# An antibody Fv against an archaeal single-stranded DNA-binding protein

Target, a single-stranded DNA-binding protein from Archaea: MKKNKQEYETNETLVVVEERVGNTPEKKFRAGAVSATVWANRGQNQQGEPTEYKTISLERNYTDKEGKWQSTNSFRVNDLPKAKLVLEKAYEFLVLSA

Starting Fv: VH: EVQLQESGAELMKPGASVKISCKATGYNFIKYNIEWIKQRPGHSLEWIGEIFPLYLLTYYNEKVKGKVTFTADASSNTAYMQLSSLTSEDSAVYYCARLEGGESYWGQGTTLTVSS VL: DIELTQSPATLSVTPGDSVSLSCRASQSVNADLHWYQQKSHESPRLLIKYSKQLESGIPSRFSGSGSGTDFTLSINSVETEDFGVYFCQQEAAETITFGGGTKLDIK

Backbone model:
Amino acid sequence: MKKNKQEYETNETLVVVEERVGNTPEKKFRAGAVSATVWANRGQNQQGEPTEYKTISLERNYTDKEGKWQSTNSFRVNDLPKAKLVLEKAYEFLVLSA
Amino acid sequence: EVQLQESGAELMKPGASVKISCKATGYNFIKYNIEWIKQRPGHSLEWIGEIFPLYLLTYYNEKVKGKVTFTADASSNTAYMQLSSLTSEDSAVYYCARLEGGESYWGQGTTLTVSS
Amino acid sequence: DIELTQSPATLSVTPGDSVSLSCRASQSVNADLHWYQQKSHESPRLLIKYSKQLESGIPSRFSGSGSGTDFTLSINSVETEDFGVYFCQQEAAETITFGGGTKLDIK
């Protein structure tokens, strides 16, 4: 019996890509095809009171054989300088914002 | 204040080359993309491409490949766009802009007129 | 490239009217769509970022909605300063594209 708490797999052995639902991004940092997106999320503390917390998604965009854009969390070595940069900018945004 | 100041209007003959400048003030120039956008009279905005000055990473719209070259000079906080082999279809207003992450800082536009 | 199709091309209204401008993408752009206003001989001005987020300093009569492929800019009670051309722009793909624009004219 599988628990869906982590939501990483299907019964048909397909890799499931988790998508953001319902919210717009707070801020997106780009370096070519590589981006870091800051999301504002809603949750609850231990007392059940509403809270807000931030997460960052890091993606590489590419165009598939059919001409459609896609995203991946897999990076090649030449993508890494761009990934480092956008993560640094996202971190600075989160810790230096008033 | 973030400001982008472009070079002045240009009147050029077909076949020539021109270099448009975009001087940035009020922010850390090398850490942000500069976008270049073309607008012909009565037409929409057309993205030409971008330069990331820290690494001099360029990305061009495929439609302008071979026509356009981006450069940047960190010591003067200035980005450049060079257009070569000018034709009348290059007559337009050219903007530099900082658009990353939903930000919107635009130069005042550089009018290029290519006329025989 | 992701094509952005704006409609109508021109919209003639009287101040005080409420209007909606459409932008449709050829592929999903999620929420990475922005709206600009451009007046004659001026640089574009950002109104709405990420489909729905009103830019600082923009009047609250402007609002945005949509996700994926279909997006709307709404202006509640148009004022004379609102006349101009409105563009949508996507930032989802590795290339940036703009819509063809909607001209908002006084009737």

The starting Fv lies across a target strand that includes K27, K28, F29 and R30. On one side, the heavy chain reaches a helix carrying target K82, L85 and K89. On the other, the light chain meets target K68 and W69. Numbering is sequential along each chain rather than following an antibody scheme.

All structures here are computed, so every effect on binding is a prediction rather than a measurement. Each round mutates the current lead, initially the starting Fv.

## The central strand and its flanks

Round 1. Following heavy-chain F52->I + heavy-chain G101->D + light-chain Q27->W, the complex is predicted to be less stable. In the lead, F52 rests on target L85, G101 pairs its backbone with target K28, and Q27 hydrogen-bonds to the backbone of target G67 and W69. Tryptophan lacks glutamine's amide, but the variant cannot be placed reliably, so the cause stays open.

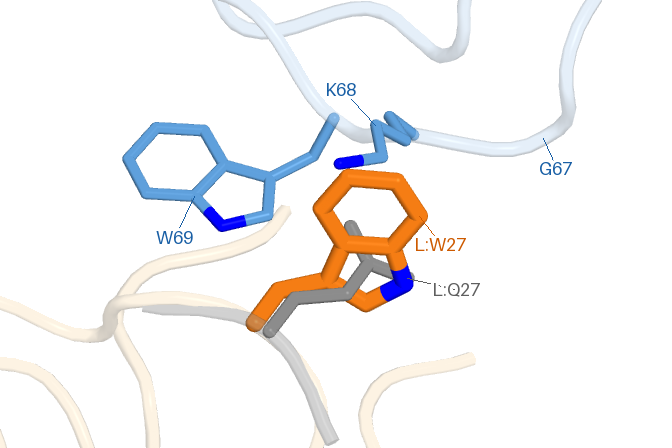
Light-chain Q27->W overlaid on the lead's pose near target G67, K68 and W69, with the old side chain gray, the new one orange and the target blue. In every panel, a dashed line is a polar contact in that particular model; the description keeps to bonds found in a majority of the models.

Round 2. With heavy-chain E100->V + heavy-chain G101->Y + light-chain A93->V, the binder is predicted to bind less tightly. E100, in CDR-H3, touches target F29, hydrogen-bonds to the target R30 backbone and forms a salt bridge with target K89, while A93 sits against target W69. Valine cannot form that bridge, a plausible cost, though the new pose is uncertain.

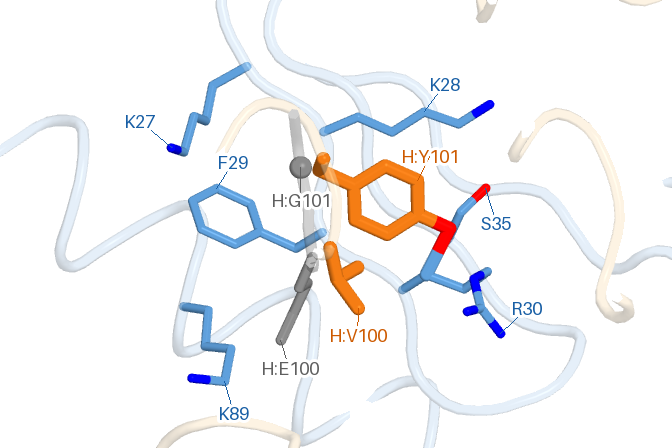
Heavy-chain E100->V + G101->Y near target K28, F29, R30 and K89.

Round 3. With the current lead as the baseline, heavy-chain F52->E + light-chain E91->K + light-chain A92->L lowers predicted affinity. In CDR-L3, E91 lies against target R30, and A92 contacts target N61 and W69. No dependable pose emerges. Lysine beside an arginine could be repelled, and glutamate is a poor partner for target L85.

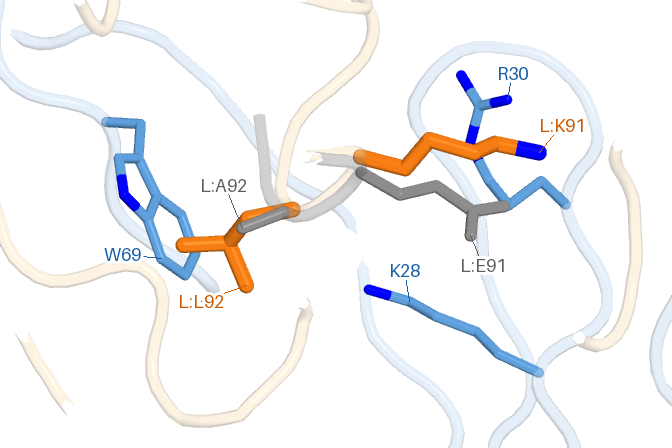
Light-chain E91->K + A92->L overlaid on the lead's pose near target K28, R30 and W69.

Round 4. Following heavy-chain Y55->D + heavy-chain E103->Q + light-chain Q27->D, the modelled complex is less stable. Y55 only grazes target P81, but E103 has a salt bridge with target K27 that neutral glutamine cannot keep. The shorter aspartate may also miss Q27's backbone partners. With the pose unresolved, both explanations are tentative.

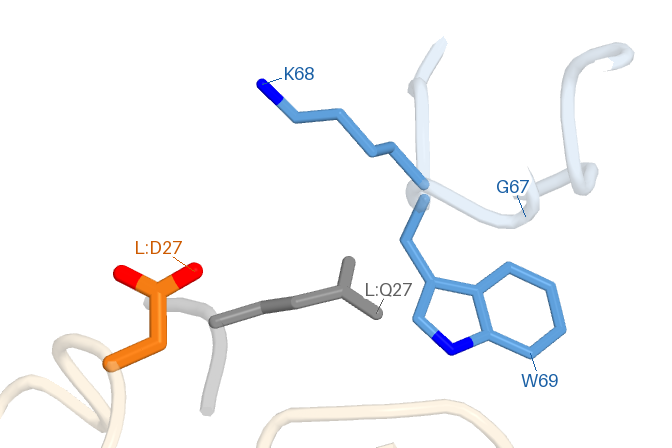
Light-chain Q27->D near target G67, K68 and W69.

Round 5. With light-chain Y50->N, the binder is expected to bind less tightly. This CDR-L2 tyrosine covers target P25, K27 and K28 and hydrogen-bonds to the K28 backbone. The variant has no reliable pose, but this lone change suggests that the ring's breadth and the hydroxyl's reach matter.

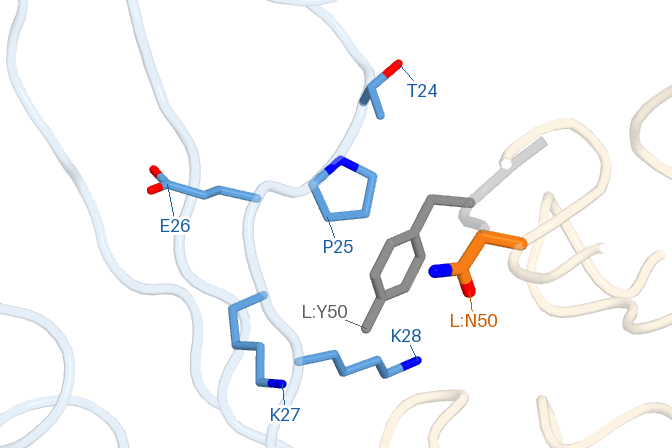
Light-chain Y50->N beside target T24 through K28.

Round 6. Against the current lead, heavy-chain E103->Q + light-chain S28->K + light-chain Y50->E reduces predicted affinity. The charge facing target K27 and the tyrosine ring both go. S28 bonds to target W69 through its backbone, which lysine could in principle also do. The uncertain pose leaves these effects inseparable.

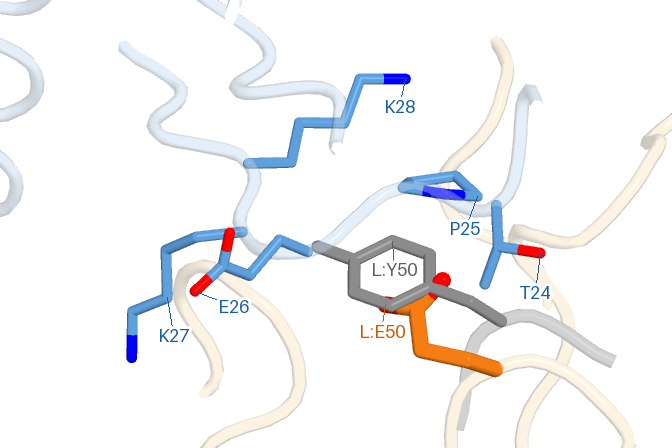
Light-chain Y50->E beside target T24 through K28.

Round 7. Following light-chain S28->F, the complex is predicted to be about equally stable. A backbone hydrogen bond, like this residue's link to target W69, need not depend on the side chain. That may explain the tolerance, although the variant's placement is too doubtful to confirm it. The lead keeps serine.

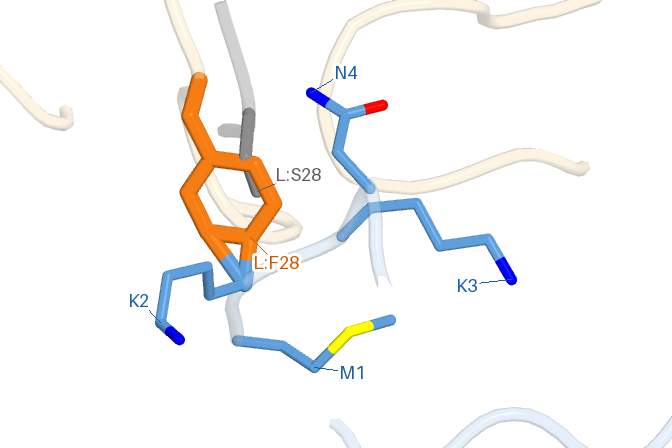
Light-chain S28->F with target M1, K2, K3 and N4.

Round 8. With heavy-chain F52->L + heavy-chain G101->L + light-chain I96->F, the binder appears in the model to bind less tightly. The mutations shrink the side chain on target L85, add bulk where G101 meets the target K28 backbone, and enlarge a residue that only brushes target R30. No trustworthy pose shows which matters.

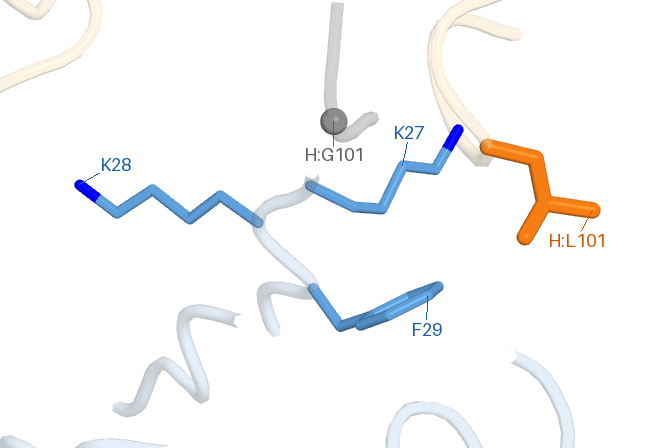
Heavy-chain G101->L overlaid on the lead's pose near target K27, K28 and F29.

Round 9. Relative to the current lead, heavy-chain N33->E + light-chain D32->S + light-chain Y50->T lowers computed affinity. In the lead, N33 hydrogen-bonds to the target R30 backbone, D32 forms a salt bridge with target K28, and Y50 lies along the same strand. All three contacts are at risk, but their replacements cannot be modelled with confidence.

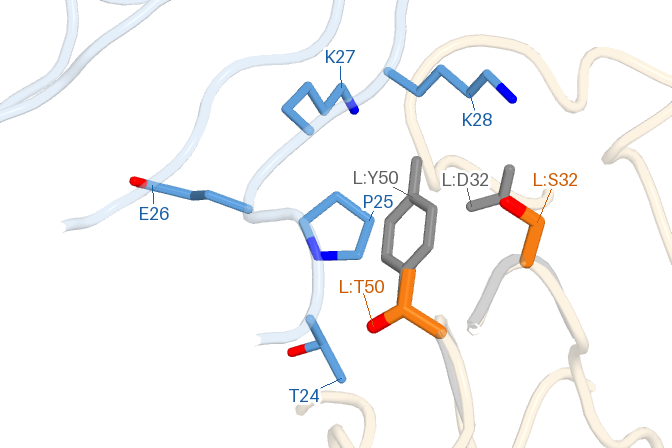
Light-chain D32->S + Y50->T overlaid on the lead's pose near target T24 through K28.

Round 10. Following heavy-chain G101->R, the predicted complex is less stable. Glycine brings its backbone right up to that of target K28. The new pose is unclear, but arginine may be too bulky here, and its charge may be unwelcome near target K27 and K89. The starting Fv remains the lead.

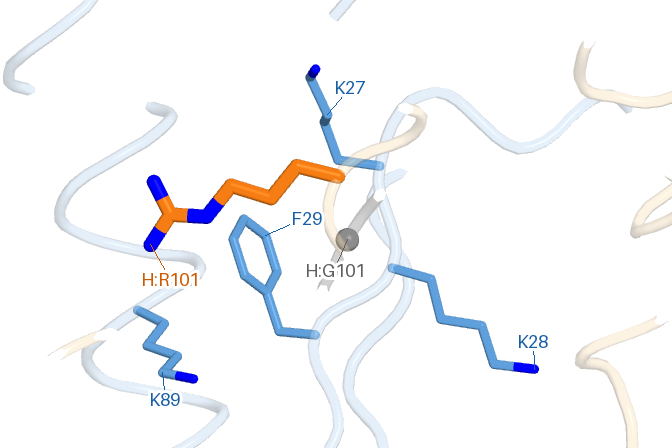
Heavy-chain G101->R near target K27, K28, F29 and K89.

## The light-chain loops and the target's sheet

Round 11. With light-chain D32->F, the binder is predicted to bind far more tightly. This CDR-L1 position gives up its salt bridge with target K28 and instead nestles against target P25, K28, T37 and W39. Proline, tryptophan and the hydrocarbon stem of lysine offer a largely nonpolar surface, and burying it probably outweighs the lost ion pair.

Elsewhere, heavy-chain F52, Y55 and Y59 gain contacts with target K89, L85 and A31, respectively. Heavy-chain K31 loses its bonds to target E88 and K89, and light-chain Q27 its bond to target G67. This variant becomes the current lead.

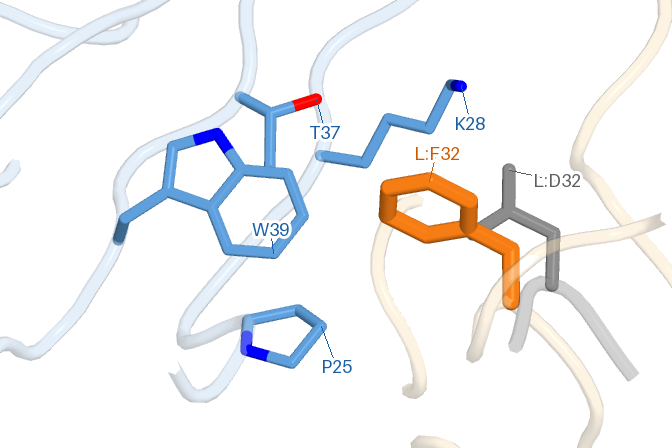
Light-chain D32->F among target P25, K28, T37 and W39.

Round 12. Taking the current lead as the baseline, light-chain N30->R + A31->Q + E94->Q raises predicted affinity. Where N30 only skimmed target W39, arginine forms a salt bridge with target E59. Q31 keeps alanine's contact with target P25 and adds a hydrogen bond to the target N23 backbone. Q94 still rests on target G32, A33 and W69, and its backbone now bonds to target R30.

Heavy-chain K31 regains its bond to target K89 but loses its bridge to target E92, and the new heavy-chain F52 and Y55 contacts lapse. The longer polar side chains at 30 and 31 plausibly help by reaching fresh partners, but no mutation can be credited alone. All three are carried forward.

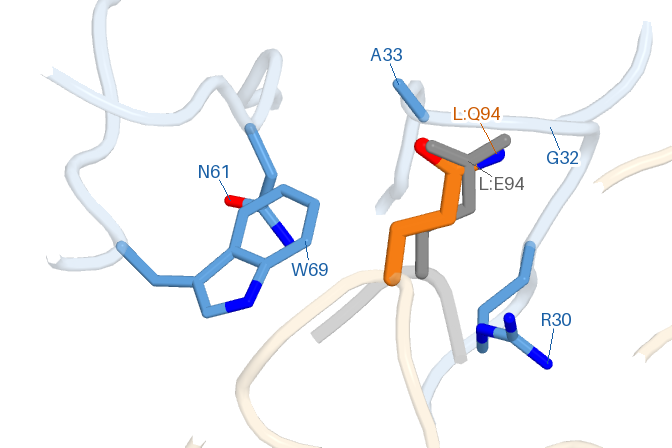
Light-chain E94->Q near target R30, G32, A33, N61 and W69.

## The helix and the strand's edge

Round 13. Following heavy-chain L54->I + heavy-chain Y55->S + light-chain Y50->L, the modelled complex is much less stable. Position 54 loses a marginal contact with target L85. Serine at 55 gives up tyrosine's packing on target P81 and K82 and its hydrogen bond to the P81 backbone. L50 keeps target P25 and E26 but loses K27 and the K28 backbone bond, and light-chain F32 slips off P25. Either missing tyrosine could account for much of the drop.

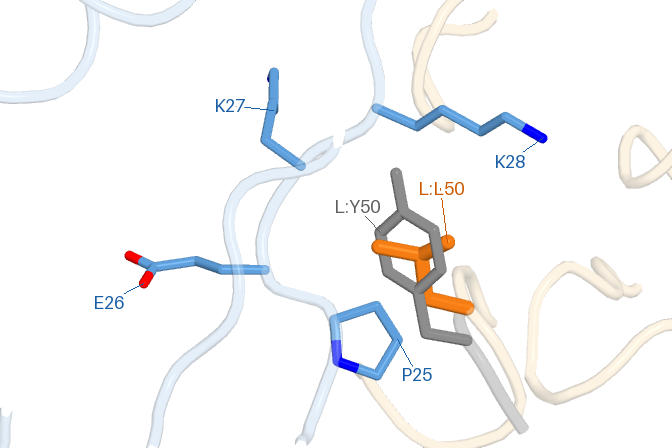
Light-chain Y50->L beside target P25, E26, K27 and K28.

Round 14. With heavy-chain E35->Q + light-chain Y50->S + light-chain T95->H, the binder is expected to bind far less tightly. E35's salt bridge with target R30 fades to a glancing contact. S50 touches and hydrogen-bonds to target P25, but no longer spans E26 to K28. H95 stays against target W69 without threonine's hydrogen bond. A few contacts gained elsewhere apparently cannot offset these losses.

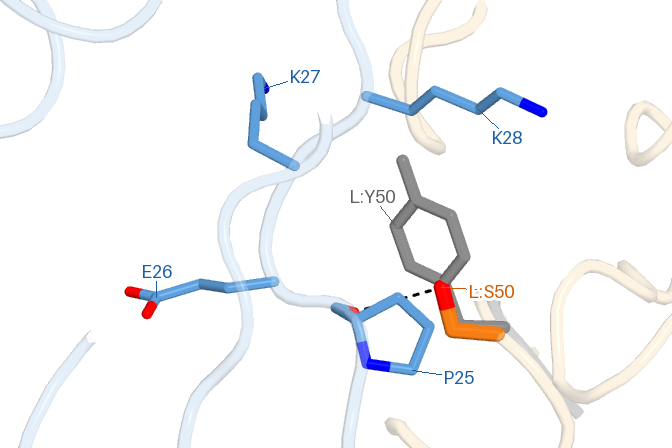
Light-chain Y50->S beside target P25, E26, K27 and K28.

Round 15. Compared with the current lead, heavy-chain K31->R keeps predicted affinity near baseline. This CDR-H1 residue retains its backbone bond to target K89 and trades packing on target L85 for salt bridges with E88 and E92, while light-chain Q27 leaves target K68. Exposed ion pairs may only just repay the cost of shedding water. The lead keeps lysine.

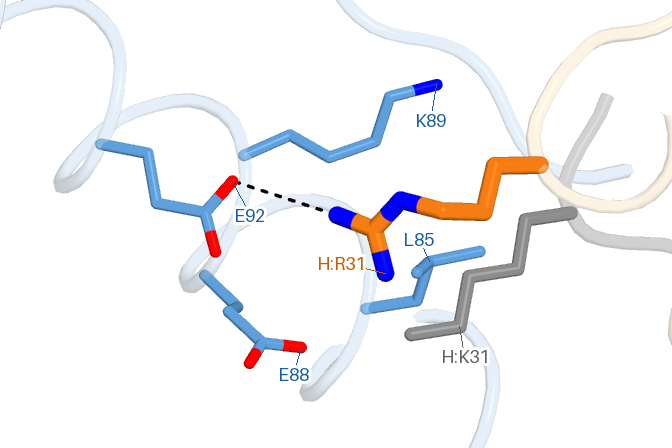
Heavy-chain K31->R near target L85, E88, K89 and E92.

## Around target R30 and K28

Round 16. Following light-chain I96->F, the computed complex is about as stable as before. The ring lies against target R30, which isoleucine hardly reached, and light-chain E91 also gains contact with that arginine. The contacts do not explain why this brings no clear benefit, and the mutation is not kept.

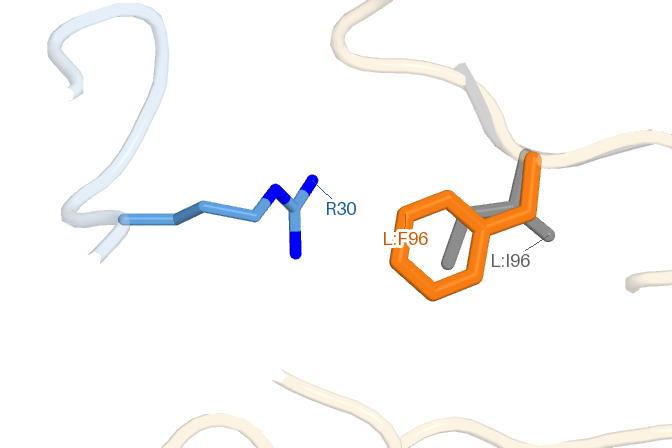
Light-chain I96->F beside target R30.

Round 17. With heavy-chain L54->Y + heavy-chain G101->S + light-chain F32->I, the binder is predicted to bind much less tightly. Y54, like leucine, only grazes target L85. S101 preserves the backbone pairing with target K28, adds another hydrogen bond there and touches K27 and F29, while light-chain E91 gains a bridge to target R30. I32, however, keeps only target P25, abandoning K28, T37 and W39. Losing the ring is the likeliest cause, though it is not tested alone.

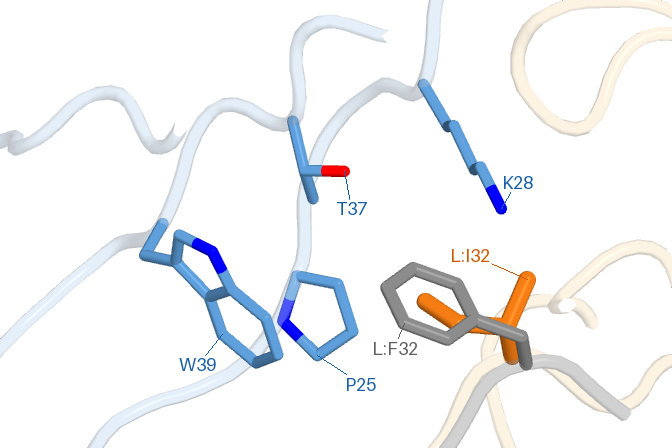
Light-chain F32->I near target P25, K28, T37 and W39.

## What the target wants from a binder

The best design is the round 12 lead, carrying light-chain N30->R + A31->Q + D32->F + E94->Q. It has a confidently modelled interface and is predicted to bind far better than the starting Fv.

Its sequence: VH: EVQLQESGAELMKPGASVKISCKATGYNFIKYNIEWIKQRPGHSLEWIGEIFPLYLLTYYNEKVKGKVTFTADASSNTAYMQLSSLTSEDSAVYYCARLEGGESYWGQGTTLTVSS VL: DIELTQSPATLSVTPGDSVSLSCRASQSVRQFLHWYQQKSHESPRLLIKYSKQLESGIPSRFSGSGSGTDFTLSINSVETEDFGVYFCQQEAAQTITFGGGTKLDIK

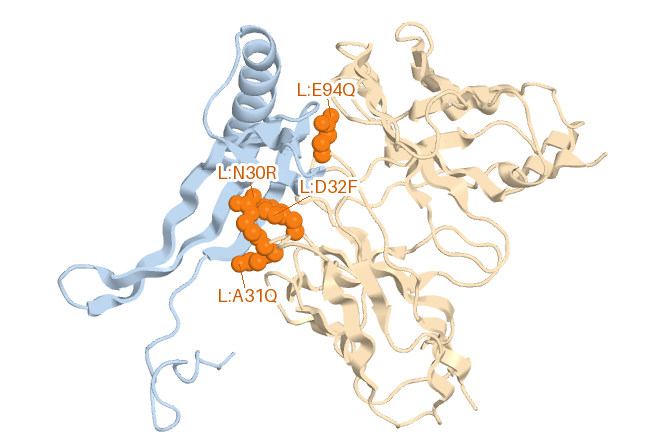
The whole final complex, with the target pale blue, the binder pale orange and side chains that differ from the start as orange spheres.

The predictions most clearly favor two light-chain aromatics: phenylalanine at 32 against target P25, K28, T37 and W39, and tyrosine at 50 along the strand, bonded to the K28 backbone. They also favor light-chain R30, Q31 and Q94 as a set, reaching target E59, N23 and R30.

On the heavy chain, the models support keeping the acidic partners for the target's positive charges: E35 and E50 for R30, E100 for K89, and E103 for K27. F52 and Y55 cover the helix, while light-chain Q27 and T95 hold target W69. Evidence for these comes only from contacts and combined mutations.

The predictions argue against replacing either light-chain ring with a smaller side chain, neutralizing those glutamates, or putting a bulky residue, particularly arginine, in place of heavy-chain G101. Extra contacts alone, as at heavy-chain 31 and light-chain 96, bring no clear predicted gain.